# Editing an antibody Fv against a DUF7660 family protein

The target is a DUF7660 family protein from Alteromonadales: MNKPSVNSKSELLSLIKSLSSENPDSWENKTASDFVEALGAWLNDADGYYKNFNLAVGADTPSWQLFADAIQAARHYE

The starting Fv, numbered sequentially along each chain: VH: EVQLQQFGAELVKPGASVKISCKASGYTTTSLSMDWVKQSHGKSLEWIGDIFEAIFFEVYNQKFKGKATLTVDKSSSTAYMELRSLTSEDTAIYYCARLRKKRTYHWGQGTSVTVSS VL: DIVMTQSPSSLSVSAGEKVTMSCKSSQSLLDFSYNYIRLAWYQQKPGQPPKLLISGAKTRASGVPDRFTGSGSGTDFTLTISSVQAEDLAVYYCQNLYKFPYTFGAGTKLELK

Computed backbone of the complex, before any changes:
Amino acid sequence: MNKPSVNSKSELLSLIKSLSSENPDSWENKTASDFVEALGAWLNDADGYYKNFNLAVGADTPSWQLFADAIQAARHYE
Amino acid sequence: EVQLQQFGAELVKPGASVKISCKASGYTTTSLSMDWVKQSHGKSLEWIGDIFEAIFFEVYNQKFKGKATLTVDKSSSTAYMELRSLTSEDTAIYYCARLRKKRTYHWGQGTSVTVSS
Amino acid sequence: DIVMTQSPSSLSVSAGEKVTMSCKSSQSLLDFSYNYIRLAWYQQKPGQPPKLLISGAKTRASGVPDRFTGSGSGTDFTLTISSVQAEDLAVYYCQNLYKFPYTFGAGTKLELK
């Protein structure tokens, strides 16, 4: 699976614009409250994803990629 | 009603590959994520890995890196697992399972893979 | 990897008896941020996939009879069947859902005399 990289503010904003055009009814987390809860839950678990792949991105260090991953996960993370 | 559909049985020769499917239905969402679990006859369960399509991640149990490859086809709501370089140790039932809220699995019925000469 | 150790490996009891089985994890399964124990119990009958019995170490899944009770905290967990029925013949597994890999115990096989 080809993971797009997000390495700048402009790339993150482009991603957010794309996500904001999606129909929330297609998301597992359909309300703002559900989305925020899922964001926290994924961030709490995120080290499992990054350490297993030996990626340069870590869950404890802020980065554009971490932000991008978190908002994409929050749509569906359960 | 949400369902994970797996199909019956695969008989394969050593050294070959097999690709097994898990079709999700009854879900209202567009994302597809899936876990896979191996169970050898009369033995415990082994977690193989997870594919989280929404963030383009695949995570593998180290034991299954190089053995298993997880993919999804969003258009058909189908998850796949390919097992390669098959040996008799790969003979098992393989379940797909989708992790739901509160860390609960919804399980498929399993696909039996038999590796024999 | 988190190691999940179940004991005993098998039990043979009469219908109506109380059974208790143990699951121990090599590290805590308590998600401190959410105060939630990431431990599941499954029942597996021959020829069937695992069936969820207990989530969060203590919470019965929908449709699971009241005779099934999960308890414990941290690293020591117990599944109790208060009055064993004939249909409870199965293998019971616990699973770590705290972090990858999501490891399982070896199972406890319940047999009826």

Every structure and effect on binding here is a computational prediction, not a measurement.

## Heavy CDR-H2 and light CDR-L1

Round 1 is heavy F52L/F57I. Heavy Phe52 rests against target Tyr49, Ala73 and Tyr77, and heavy Phe57 against target Lys3, Tyr49, Tyr50, Phe53 and Leu55. With this pair, the binder is predicted to bind more avidly. Heavy Leu52 trades target Ala73 for Trp42, while heavy Ile57 gives up only Leu55. Smaller hydrophobes may settle better into this aromatic surface, though neither edit can be credited alone. Both enter the baseline, the best design so far.

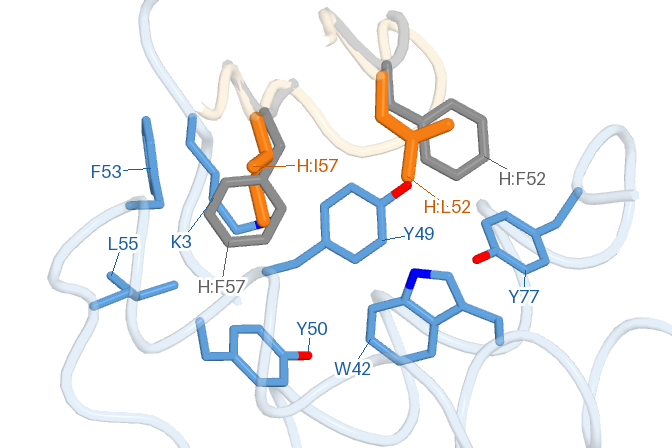
Heavy F52L/F57I, with old side chains gray, new ones orange and target residues, including Trp42, Tyr49 and Phe53, blue. Throughout, dashed lines are the polar contacts of just the one model drawn; the text goes by what most predictions agree on, which may be fewer bonds.

Round 2, light R38P, replaces an arginine salt-bridged to target Asp45. As modeled, it appears to impair binding. Proline makes no lasting target contact, so the missing charge pair is a likely cause, perhaps along with a distorted loop.

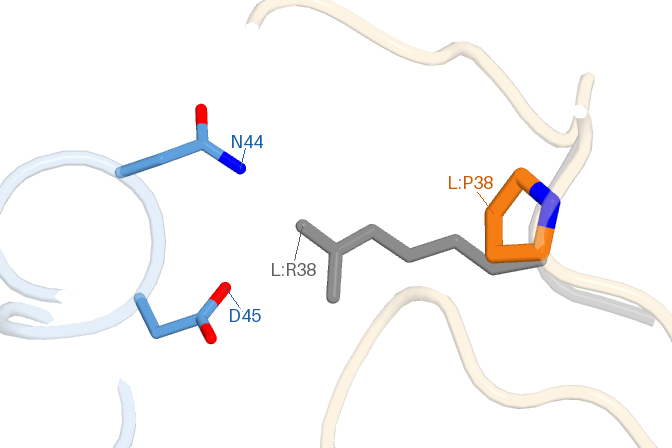
Light R38P beside target Asn44 and Asp45.

Round 3, heavy A54S, changes an alanine that just grazes target Gln72, Ala73, Arg75 and His76. The complex is predicted to be about as tight as the baseline. Serine grazes the same residues, its hydroxyl apparently finding no partner, and alanine stays.

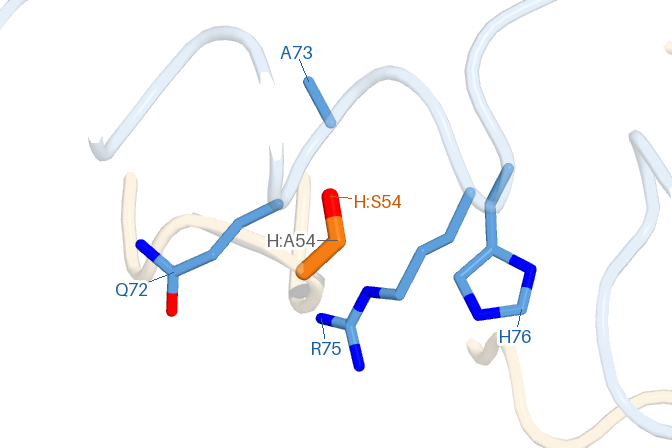
Heavy A54S near target Gln72, Ala73, Arg75 and His76.

Round 4, heavy I57M, replaces the isoleucine lying against target Lys3, Tyr49, Tyr50 and Phe53. This variant is computed to be a far weaker binder. Methionine keeps those neighbors, but light Asp31 loses its hydrogen bond to target Asn44. A flexible side chain may seat the binder less firmly than a branched one.

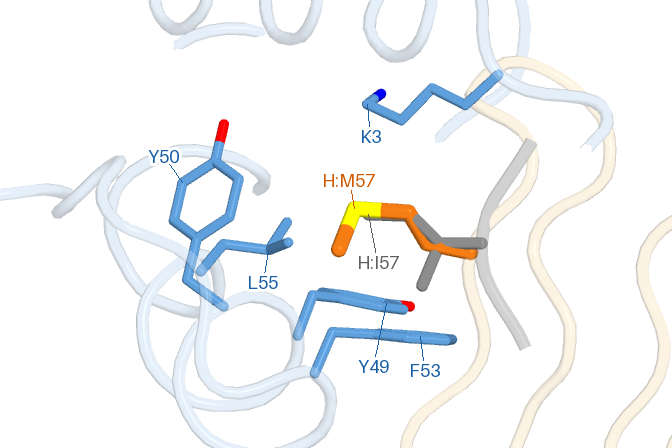
Heavy I57M among target Lys3, Tyr49, Tyr50 and Phe53.

## Across the heavy-chain loops

Round 5, heavy S31N, alters a serine touching target Glu28 and His76. Carrying it, the binder is improved in predicted binding. Asparagine keeps those contacts and adds a hydrogen bond to Glu28, probably because its amide reaches farther than the hydroxyl. It joins the baseline.

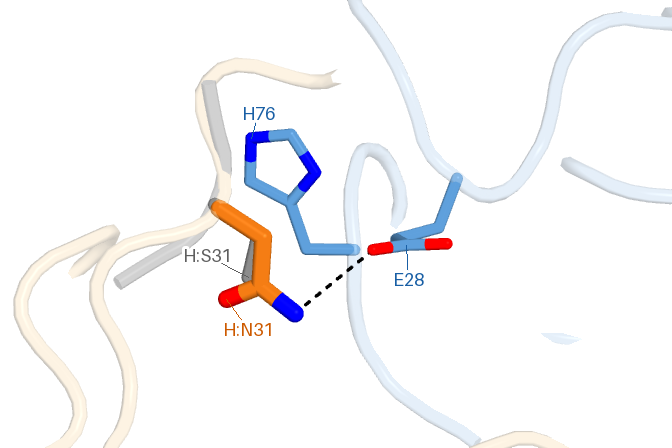
Heavy S31N with target Glu28 and His76.

Round 6 is heavy I57M/K101R. The isoleucine now meets target Lys3, Tyr50 and Phe53, while the lysine hydrogen-bonds to target Asn29 and touches Glu78. The pair is predicted to be unfavorable. Methionine adds target Tyr49 and Leu55, and arginine exchanges Asn29 for Tyr77. However, light Asp31 and Ser33 lose their hydrogen bonds to target Asn44, which may outweigh the added packing.

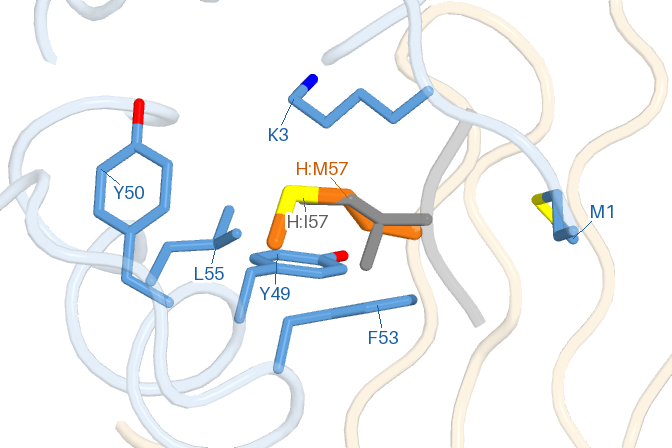
Heavy I57M with target Lys3, Tyr49, Phe53 and Leu55.

Round 7 tries heavy I57M alone, at the same contact with target Lys3, Tyr50 and Phe53. The binder is expected to bind less avidly. Methionine picks up target Tyr49, but light Asp31 again lets go of target Asn44, suggesting that this edit disturbs the far side of the interface.

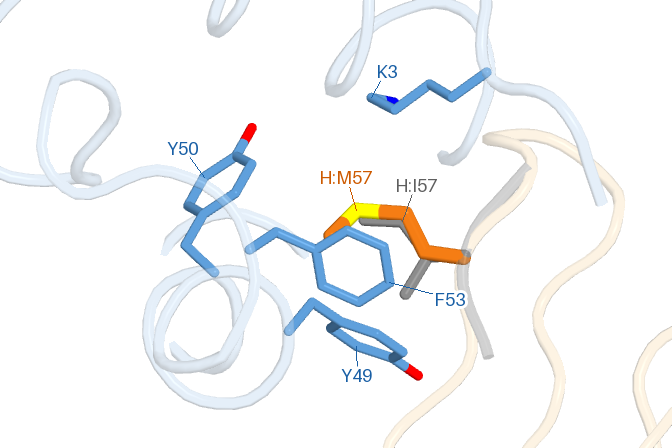
Heavy I57M against target Lys3, Tyr49, Tyr50 and Phe53.

Round 8, heavy L52F/I57M/K101R, repeats round 6 and also replaces the leucine touching target Trp42, Tyr49 and Tyr77. In the model, binding appears essentially unaffected. Phenylalanine trades Trp42 for target Ala73 and His76, arginine forms a salt bridge with target Glu37, and the hydrogen bonds to target Asn44 survive. Methionine's cost thus seems to depend on context. The baseline stands.

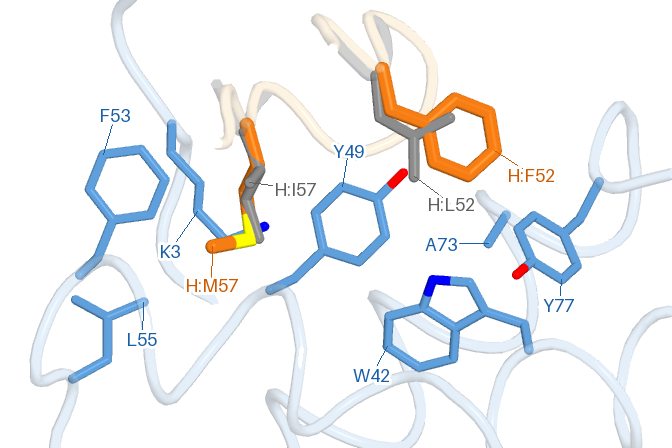
Heavy L52F/I57M with target Trp42, Tyr49, Phe53 and Tyr77.

## Around the target's helices and N-terminus

Round 9 combines heavy N31S/L52F with light R38F. The asparagine hydrogen-bonds to target Glu28, the leucine meets Trp42, Tyr49 and Tyr77, and the arginine pairs with Asp45. The complex is expected to be less tight than the baseline. Heavy Phe52 adds target Ala73, but the hydrogen bond and salt bridge disappear. Rounds 2 and 5 suggest that both losses matter.

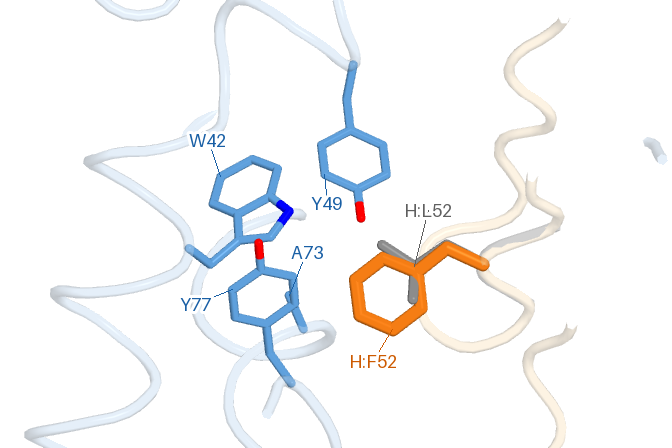
Heavy L52F among target Trp42, Tyr49, Ala73 and Tyr77.

Round 10, heavy F56D, replaces a ring nestled against target Met1, Lys3 and Pro4. The variant is predicted to be a much weaker binder. Aspartate retains only Lys3, and heavy Ile55 loses its backbone hydrogen bond to that residue. A small, charged side chain probably cannot hold the target's N-terminus as a broad nonpolar ring does.

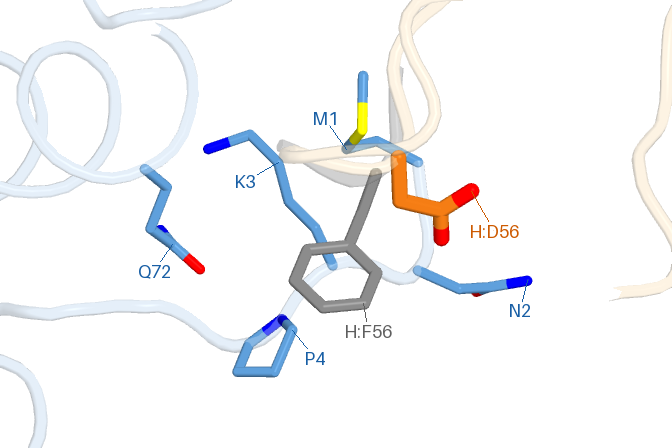
Heavy F56D beside target Met1, Lys3 and Pro4.

Round 11 is heavy L52F/K101R, changing the leucine at target Trp42, Tyr49 and Tyr77 and the lysine at target Asn29 and Glu78. Carrying these, the binder is about unchanged in computed binding. Phenylalanine adds target Ala73 and arginine pairs with target Asp34, while heavy Asp50 loses its hydrogen bond to target Tyr49. Gains and losses may cancel, and the baseline stays.

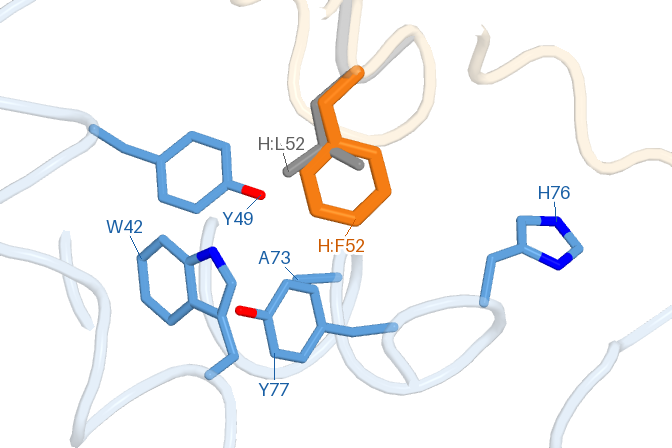
Heavy L52F with target Trp42, Tyr49, Ala73 and Tyr77.

Round 12 joins heavy E58D to light D31E/S33L. Heavy Glu58 touches target Met1, and both light residues hydrogen-bond to target Asn44, with light Asp31 near the like charge of target Asp45. The set is predicted to be roughly neutral. Heavy Asp58 bonds to the backbone of target Met1, light Glu31 keeps Asn44 while avoiding Asp45, and light Leu33 leans on target Gly40 instead. Reduced repulsion may offset the lost serine bond. None is kept.

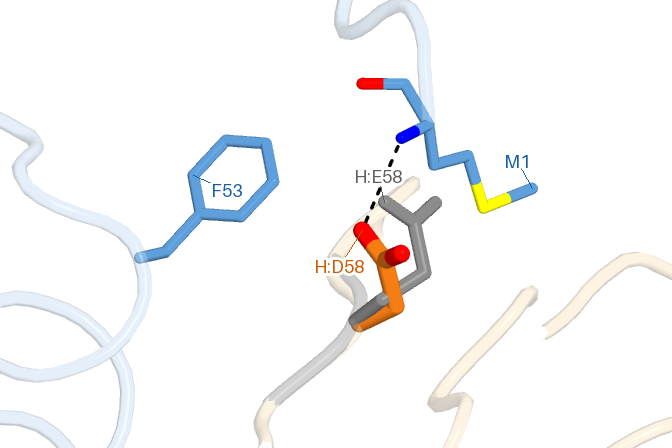
Heavy E58D near target Met1 and Phe53.

Round 13 combines heavy L52F/K101R with light Y36R. The heavy residues start with the same contacts as in round 11, and light Tyr36 has no consistent partner. With all three, the binder is predicted to bind more avidly. Heavy Phe52 adds target Ala73, heavy Arg101 lies against target Tyr77 and Glu78, and light Arg36 brushes target Ala41 and Glu78. Since the heavy pair alone makes little difference, light Y36R appears decisive here, perhaps by bringing positive charge near the acidic C-terminus. All three enter the baseline.

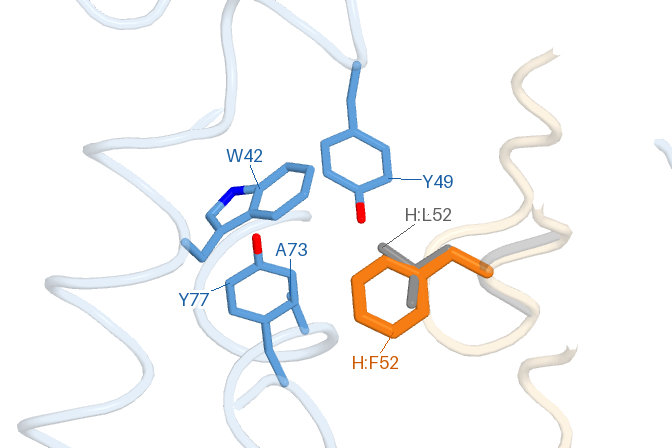
Heavy L52F against target Trp42, Tyr49, Ala73 and Tyr77.

## The CDR3 loops

Round 14 pairs heavy K102Y with light F100M. The lysine forms a salt bridge with target Glu37 and touches Glu78, while the phenylalanine covers target Gly48 and Tyr49. Modeled together, the edits appear to impair binding. Tyrosine only skims target Glu28 and Glu78, whereas methionine keeps the ring's partners. The lost salt bridge is the likelier cause, though the edits are not separated.

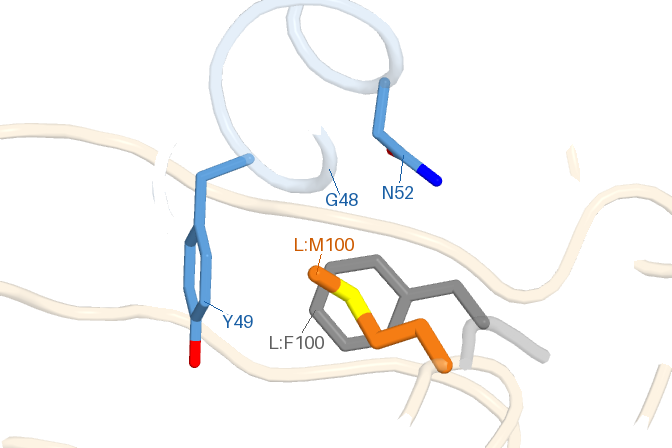
Light F100M by target Gly48, Tyr49 and Asn52.

Round 15, heavy R101F, replaces the arginine at target Tyr77 and Glu78. The predicted complex is about as tight as the baseline. Phenylalanine contacts target Glu28 and uses its backbone to hydrogen-bond to Glu78, so positive charge seems dispensable here. Arginine stays.

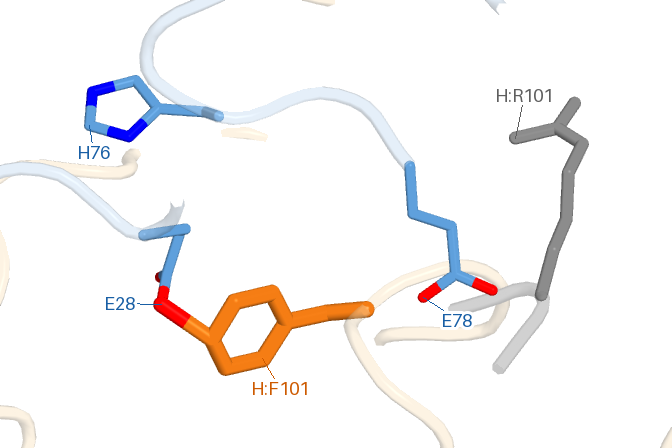
Heavy R101F near target Glu28, His76 and Glu78, with the old binder overlaid on the new pose.

## Heavy CDR-H1 and other contact loops

Round 16, heavy T28L, changes a threonine in glancing contact with target Asp25 and Ser26. The variant is computed to be a weaker binder. Leucine finds no steady partner, and neighboring heavy Thr29 loses its packing with target Ser26 and Trp27 and its hydrogen bond to Glu28. The threonine may help position the loop.

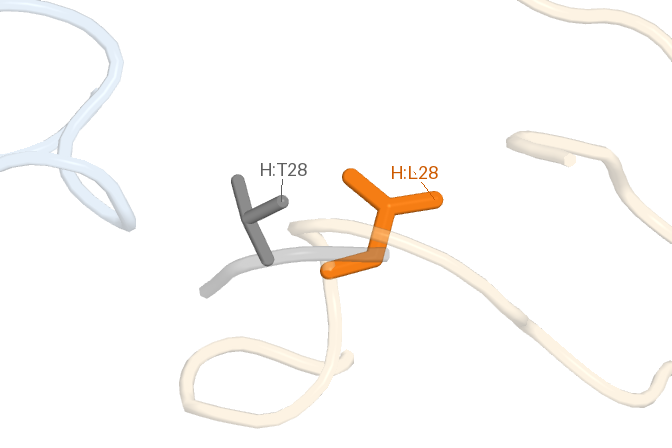
Heavy T28L, with the old binder overlaid on the new pose and no target residue close enough to draw.

Round 17 combines heavy M34I/F56D with light R38Y. Heavy Phe56 sits against target Met1, Lys3 and Pro4, while neither heavy Met34 nor, in this baseline, light Arg38 steadily contacts the target. Carrying these edits, the binder is greatly impaired in predicted binding. Aspartate merely grazes target Met1 and Asn2, the other new residues remain out of contact, and heavy Asn31 loses target Glu28. Round 10 makes heavy F56D the main suspect, though the others may contribute.

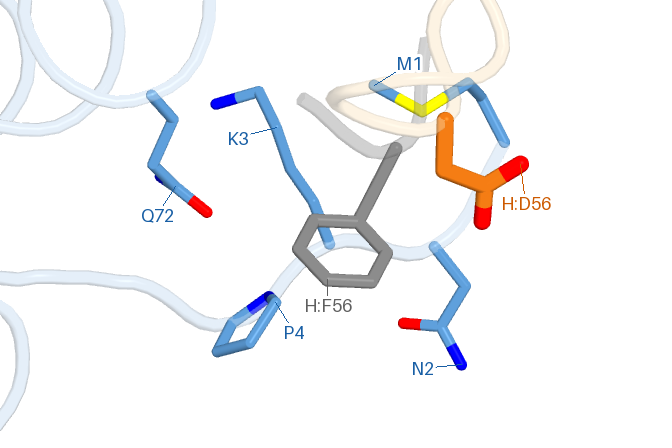
Heavy F56D with target Met1, Asn2, Lys3 and Pro4.

## The whole interface

The best design comes from round 13 and is predicted to bind far better than the start. With heavy Phe52 restored, its net edits are heavy S31N/F57I/K101R and light Y36R: VH: EVQLQQFGAELVKPGASVKISCKASGYTTTNLSMDWVKQSHGKSLEWIGDIFEAIFIEVYNQKFKGKATLTVDKSSSTAYMELRSLTSEDTAIYYCARLRRKRTYHWGQGTSVTVSS VL: DIVMTQSPSSLSVSAGEKVTMSCKSSQSLLDFSYNRIRLAWYQQKPGQPPKLLISGAKTRASGVPDRFTGSGSGTDFTLTISSVQAEDLAVYYCQNLYKFPYTFGAGTKLELK

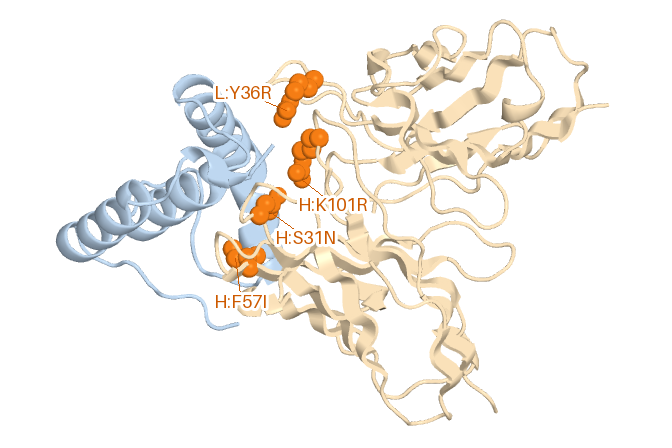
The final complex, with the target pale blue, the binder pale orange and side chains that differ from the start as orange spheres.

The predictions favor a hydrophobic CDR-H2. That means heavy Phe56 against the target's N-terminus, branched heavy Ile57 against target Tyr50 and Phe53, and phenylalanine or leucine at heavy 52 against target Trp42, Tyr49 and Tyr77. Heavy Ile55, never edited, completes this patch.

Around it, they favor polar partners: heavy Asn31 for target Glu28, light-chain hydrogen bonds to target Asn44, and probably positive charge at heavy 102 and light 36, near target Glu37 and Glu78. Light Arg38 is worth keeping where it reaches target Asp45. Heavy 54 tolerates serine, and heavy 101 accepts quite different side chains. The predictions argue against aspartate at heavy 56, leucine at heavy 28, proline at light 38 and, in most backgrounds, methionine at heavy 57.